The target was a STAS/SEC14 domain-containing protein from Pseudomonadota.

Target sequence: MITLETRDNRVEATVFGEFTLADFRAFEEQIEYANRFHGPVRLLLDLRQMISYTIDVAWEELKFTRAHPDAFDRIAILTDDDWLMWIAWIERFFVHAEIRTFTDEDAARAWLDEPATNAAD

Starting minibinder sequence: SELEQEIRDLKMFLAMVRSFKERLRNEIEAIEASGDDSEEARRRLAKLYSHLAQAEKWERRLEERLRRAEEALQ

The predicted pose of the binder on its target:
């Protein structure tokens, strides 16, 4: 199950239990909508209550990021799971966004709120 | 082609999964060889074995996808 909130170019996604292909399609649609009206997205992805994440979903995510390398500006992932941190590291090879993992939600939000970095300067 | 790009991506992803598996195995071996049987060590081992099982499952699924993609290219 996924919950999604969008405000301007900020998307906040929380996954509970299984992250399904249907959940990914809802997420994909929300990102495409935010991109269309607000530009590259700053994503907060809270995975702390996700129980299962399959290769099938991961493969669909890879295909999405290949097709939309500029969809994201920043991706903050909330997790303390070594497996998910490693997956996030892999995804850096497929998107132009900055990706960081966090265990502290306030730190994640502060980073997503920072002004543009050296790439903008 | 799209199929050739898919094969390159699968090979890279599979190599990364295999590399991660080796890191998990090395940490498991180090803890077991150390003789540390504290509650903290037991909890870490359980997590490592869980991640290793998941990595092995992903490896098998990626190998199957790669095999199908290479067969389709021929």

All structures and changes in binding described here were predicted computationally for each variant, and none was measured.

## Round 1: M12K

M12K, in the binder's first helix, left predicted affinity essentially unchanged, and the starting design was retained. Methionine had rested against target Phe94, whereas lysine reached both Phe93 and Phe94. Its long aliphatic stem may have stood in for methionine against these rings.

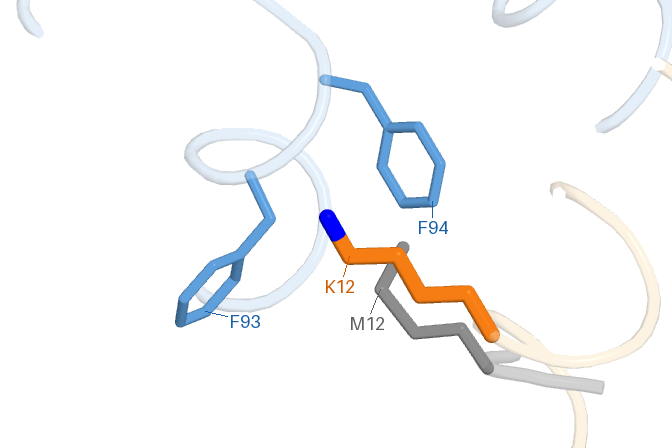
M12K, with the old side chain in gray, the new one in orange and target Phe93 and Phe94 in blue. Here and below, any dashes link polar atoms that lie close in one sampled model; the text counts only contacts that most of the models share.

## Round 2: F20V

The helix 1 mutation F20V outperformed the starting design in silico and was carried forward. Phenylalanine had contacted target Trp83 and Trp86; valine sat against Trp86, Trp89 and Ile90. Binder Asp9 and Phe13 also gained contact with target Leu62, and binder Met12 with target Phe93, although binder His51 lost its hydrogen bond to target Asp81. The smaller side chain probably let the helix settle more closely onto this hydrophobic surface.

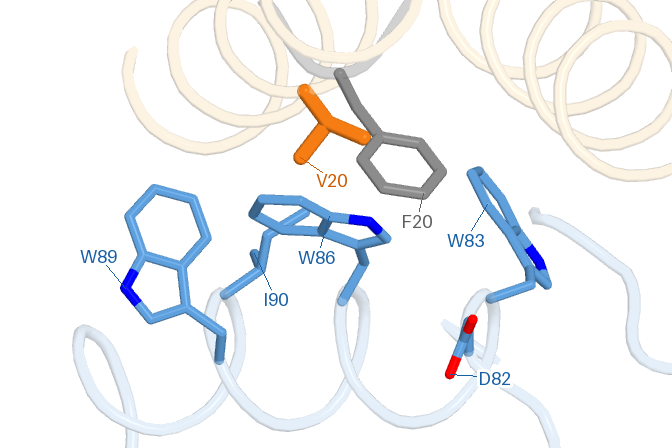
F20V with target Trp83, Trp86, Trp89 and Ile90.

## Round 3: L62K

With L62K in helix 2, predicted affinity was lower than for the best design so far, so leucine stayed. Lysine preserved leucine's contact with target Ile55 and added Trp59, but helix 1 contacts shifted, with binder Phe13 losing target Ile90 and binder Met12 losing target Phe93. A long, charged side chain may have fitted this nonpolar patch poorly.

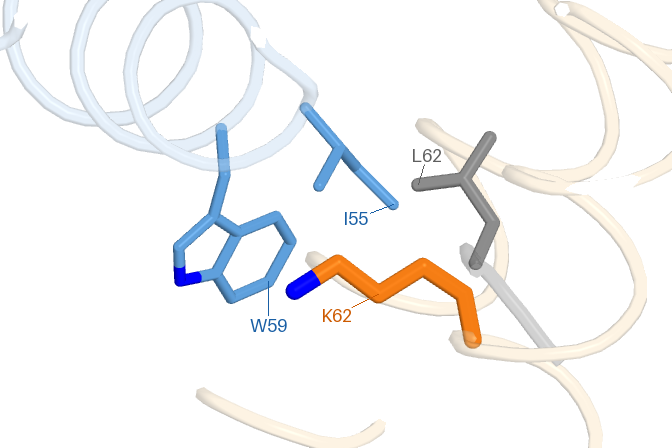
L62K beside target Ile55 and Trp59.

## Round 4: K47D and L62P

Together, K47D and L62P in helix 2 were computed to be strongly unfavorable and were discarded. Binder Lys47 had only grazed target Asp82, while binder Leu62 had lain against target Ile55. The variant could not be placed reliably on the target. Proline may have disrupted the helix, and aspartate may have been repelled by Asp82, but their effects were not separated.

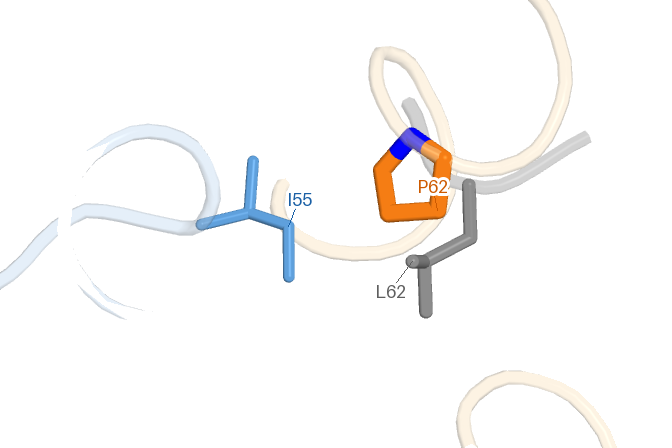
L62P near target Ile55, with the variant superimposed on the earlier design's pose.

## Round 5: H51E and R65F

The helix 2 pair H51E and R65F made the design far less likely to bind, by the model, and was dropped. Binder His51 had contacted target Asp82 and Trp83, and binder Arg65 had formed a salt bridge with target Asp56 while leaning on Trp59. No dependable binding mode emerged. Adding negative charge near one aspartate and removing positive charge from another could each have contributed.

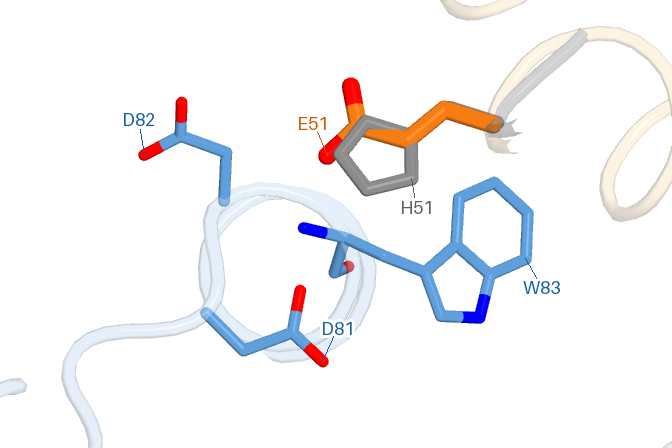
H51E overlaid on the earlier design's pose, with target Asp81, Asp82 and Trp83.

## Round 6: H51K

H51K alone underperformed the best design so far by a wide margin in silico and was not kept. Histidine had sat against target Asp82 and Trp83, but the variant's placement was too uncertain to assign contacts or establish a cause. Although lysine would seem to complement the nearby aspartates, this site may have needed a more compact, largely neutral side chain.

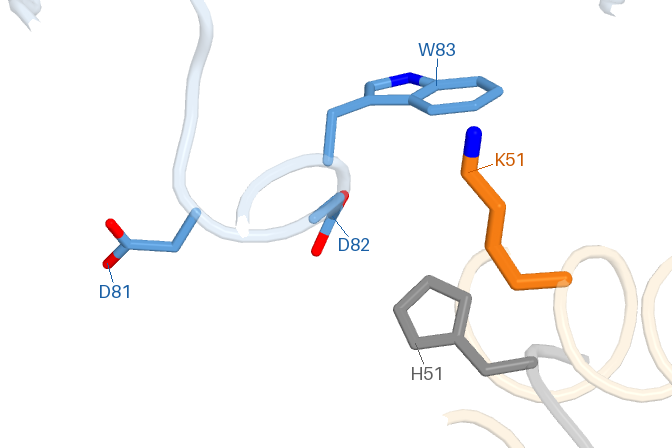
H51K with target Asp81, Asp82 and Trp83.

## Round 7: L62F

Predicted affinity was much lower with L62F in helix 2, and leucine was again retained. Like lysine, phenylalanine touched target Trp59 as well as Ile55. Meanwhile, binder Asp9 lost its packing against target Trp59 and Leu62, and binder Phe13 lost target Ile55. Hydrophobicity alone appeared insufficient here: side chains reaching farther than leucine may have disturbed the seating of helix 1.

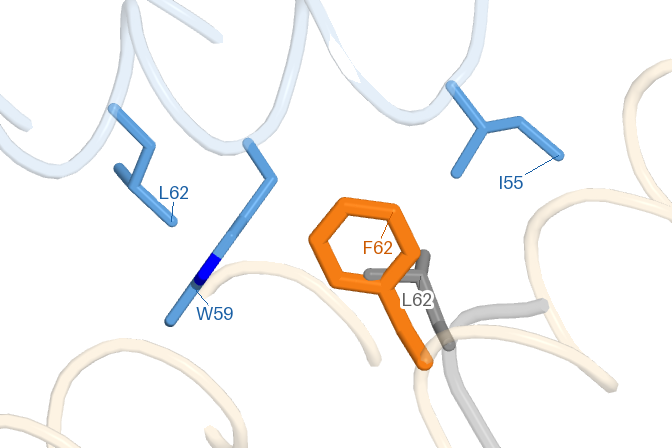
Binder mutation L62F with target Ile55, Trp59 and Leu62.

## Round 8: Q5Y

Q5Y, near the start of helix 1, was computed to be neutral and was not adopted. Glutamine had lain against target Arg66, whereas tyrosine scarcely reached it. This peripheral contact therefore seemed to contribute little.

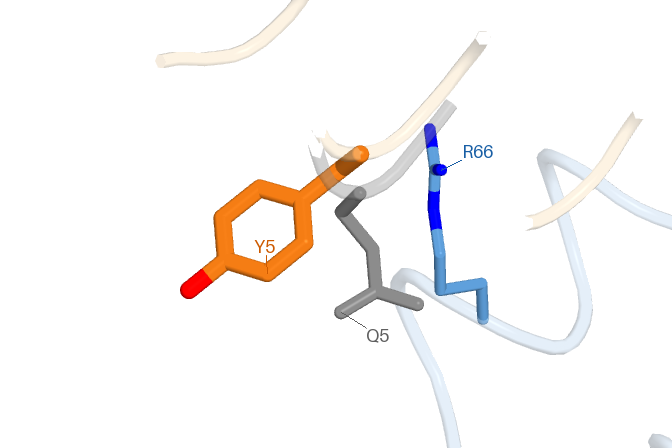
Q5Y near target Arg66.

## Round 9: R23M

The helix 1 mutation R23M performed on a par with the best design so far in silico, and arginine remained. Both side chains contacted target Trp86 and Trp89, suggesting that packing against these rings did not require a positive charge.

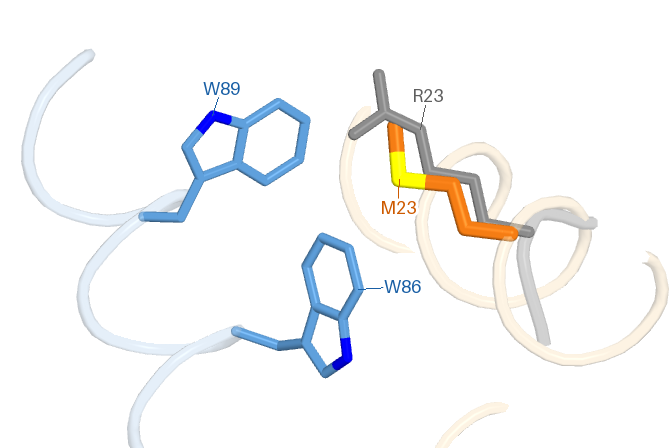
R23M beside target Trp86 and Trp89.

## Round 10: R61E

R61E reversed a charge in helix 2 with little change in predicted affinity, and was not carried forward. Arginine and glutamate both rested on target Ile55. The starting design's salt bridge from binder Arg61 to target Asp56 was absent in the best design so far, which may explain the tolerance.

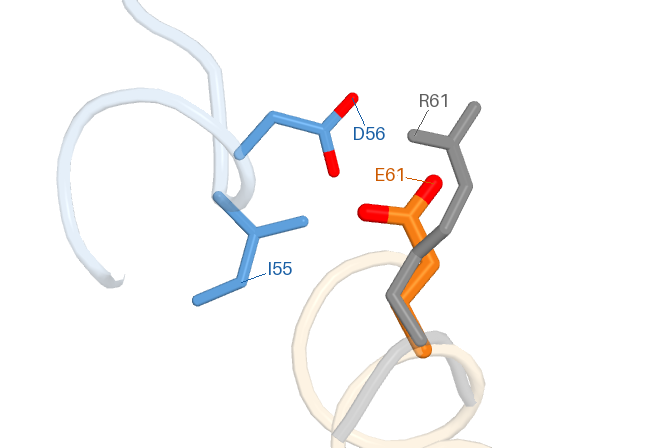
R61E with target Ile55 and Asp56.

## Round 11: S19I

S19I in helix 1 was computed to be favorable and joined F20V in the best design so far. Serine had only brushed target Trp89; isoleucine packed against it, while binder Arg23 gave up its contact with that ring. A branched hydrocarbon probably covered the indole better than the small, polar serine had.

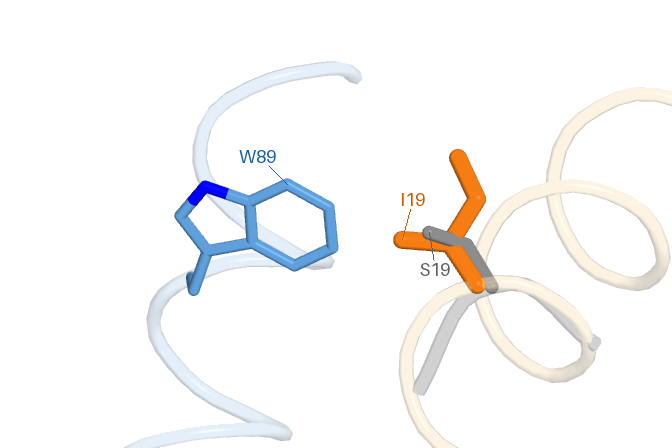
S19I beside target Trp89.

## Round 12: H51N

With H51N in helix 2, the design was about as likely to bind as before, by the model, and histidine was kept. Asparagine maintained the contact with target Trp83 but not with Asp82. Set against H51K, this suggested that a compact, neutral polar residue sufficed and that the Asp82 contact was dispensable.

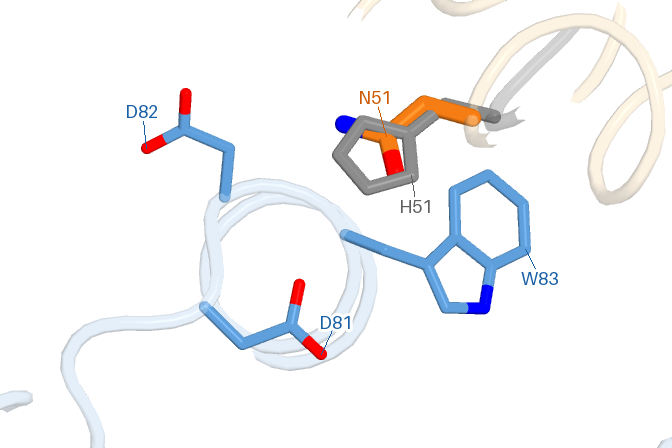
H51N with target Asp81, Asp82 and Trp83.

## Round 13: M16L and Q54K

M16L in helix 1 and Q54K in helix 2 together gave higher predicted affinity, and both were carried forward. Leucine kept methionine's contacts with target Trp89, Ile90 and Phe93 and added Phe94. Lysine, like glutamine, lay against target Trp83. Elsewhere, binder Gln5 gained contact with target Arg66, and binder Phe13 lost target Trp59. Leucine may have filled the aromatic cluster better, and lysine may have suited a tryptophan next to acidic residues, but neither mutation was tested alone.

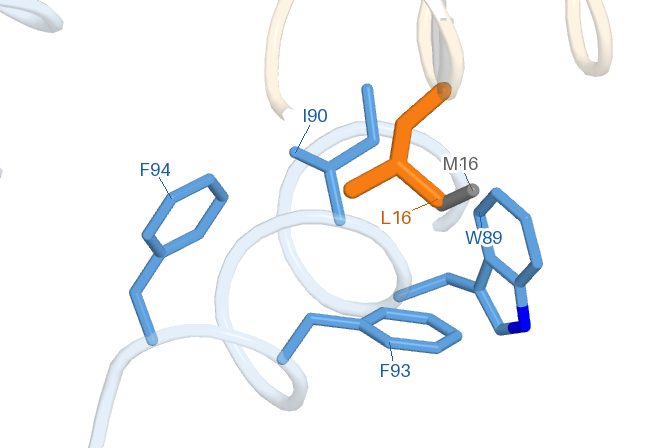
M16L among target Trp89, Ile90, Phe93 and Phe94.

## Round 14: D9W and L10W

The adjacent helix 1 mutations D9W and L10W underperformed in silico and were discarded. Binder Asp9 had contacted target Trp59 and Leu62 and formed a salt bridge with Arg66. Its replacement touched target Leu62, Arg66 and Phe94 but could not form that bridge. Binder Trp10 stayed on target Trp59, as leucine had, while binder Arg65 lost contact with that ring. The missing charge pair, crowding by the new rings, or both may have been responsible.

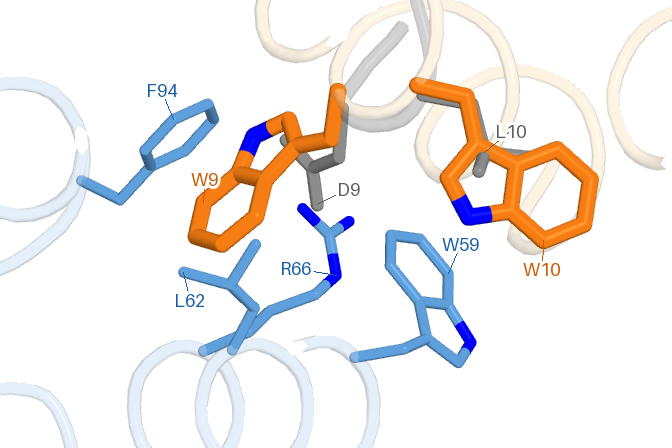
D9W and L10W with target Trp59, Leu62, Arg66 and Phe94.

## Round 15: M12K and L24F

Combining M12K and L24F in helix 1 made no appreciable difference to predicted affinity, and neither was kept. Lysine retained methionine's contacts with target Phe93 and Phe94 and added a hydrogen bond to the Phe93 backbone. Binder Leu24 had hardly reached target Trp86, whereas phenylalanine met both Trp83 and Trp86. Binder Phe13 regained target Trp59, and binder His51 lost target Asp82. The contacts did not explain the lack of benefit.

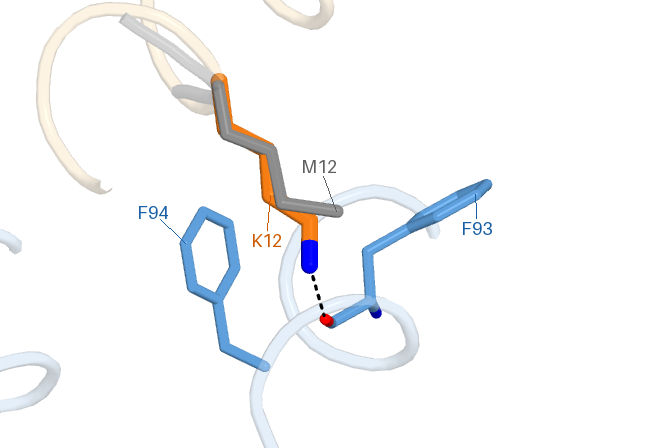
M12K beside target Phe93 and Phe94.

## Round 16: R23H and L24F

R23H with L24F, both in helix 1, was computed to be neutral, leaving the best design so far unchanged. Histidine contacted target Trp86 as arginine had, and phenylalanine again met target Trp83 and Trp86, with the same shifts at binder Phe13 and His51. Both pairings suggested that extra aromatic packing from binder position 24 added little.

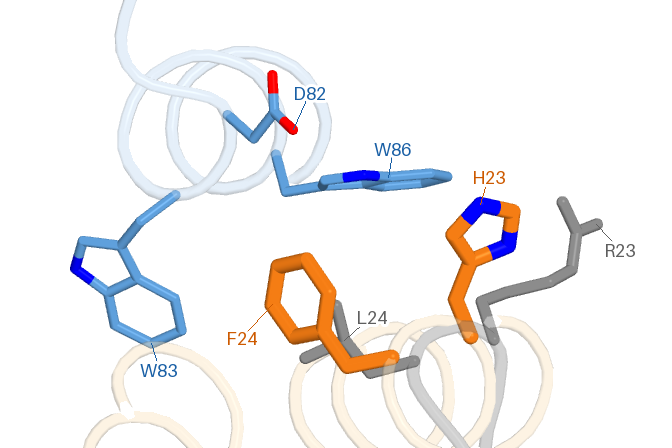
R23H and L24F with target Asp82, Trp83 and Trp86.

## Final design and predicted preferences

The best design overall carried M16L, S19I, F20V and Q54K. It far outperformed the starting design in silico, and its interface was predicted with confidence.

Final sequence: SELEQEIRDLKMFLALVRIVKERLRNEIEAIEASGDDSEEARRRLAKLYSHLAKAEKWERRLEERLRRAEEALQ

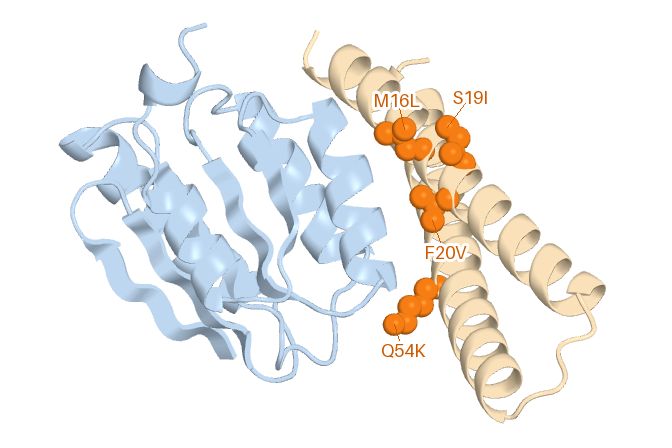
The final complex, with the target in pale blue, the binder in pale orange and side chains that differ from the start as orange spheres.

The predictions favored branched aliphatic side chains on helix 1 (Leu16, Ile19 and Val20) against the target's largely aromatic surface of Trp86, Trp89, Ile90, Phe93 and Phe94, although Leu16 was tested only alongside Lys54. Binder Phe13 and Trp58, never mutated, supplied aromatic packing around target Ile55, where leucine was the preferred residue among those tried at binder position 62. Beside target Trp83, binder position 51 accommodated histidine or asparagine. Salt bridges from binder Asp9 to target Arg66 and from binder Arg65 to target Asp56 appeared worth preserving, though each was altered only in a double mutant.

Binder positions 5, 12, 23, 24 and 61 tolerated the mutations tried, without predicted gain. The predictions disfavored lysine at position 51, lysine or phenylalanine at 62 and paired tryptophans at 9 and 10, as well as the combinations containing Pro62 or Glu51. Overall, they favored a close hydrophobic fit over added bulk.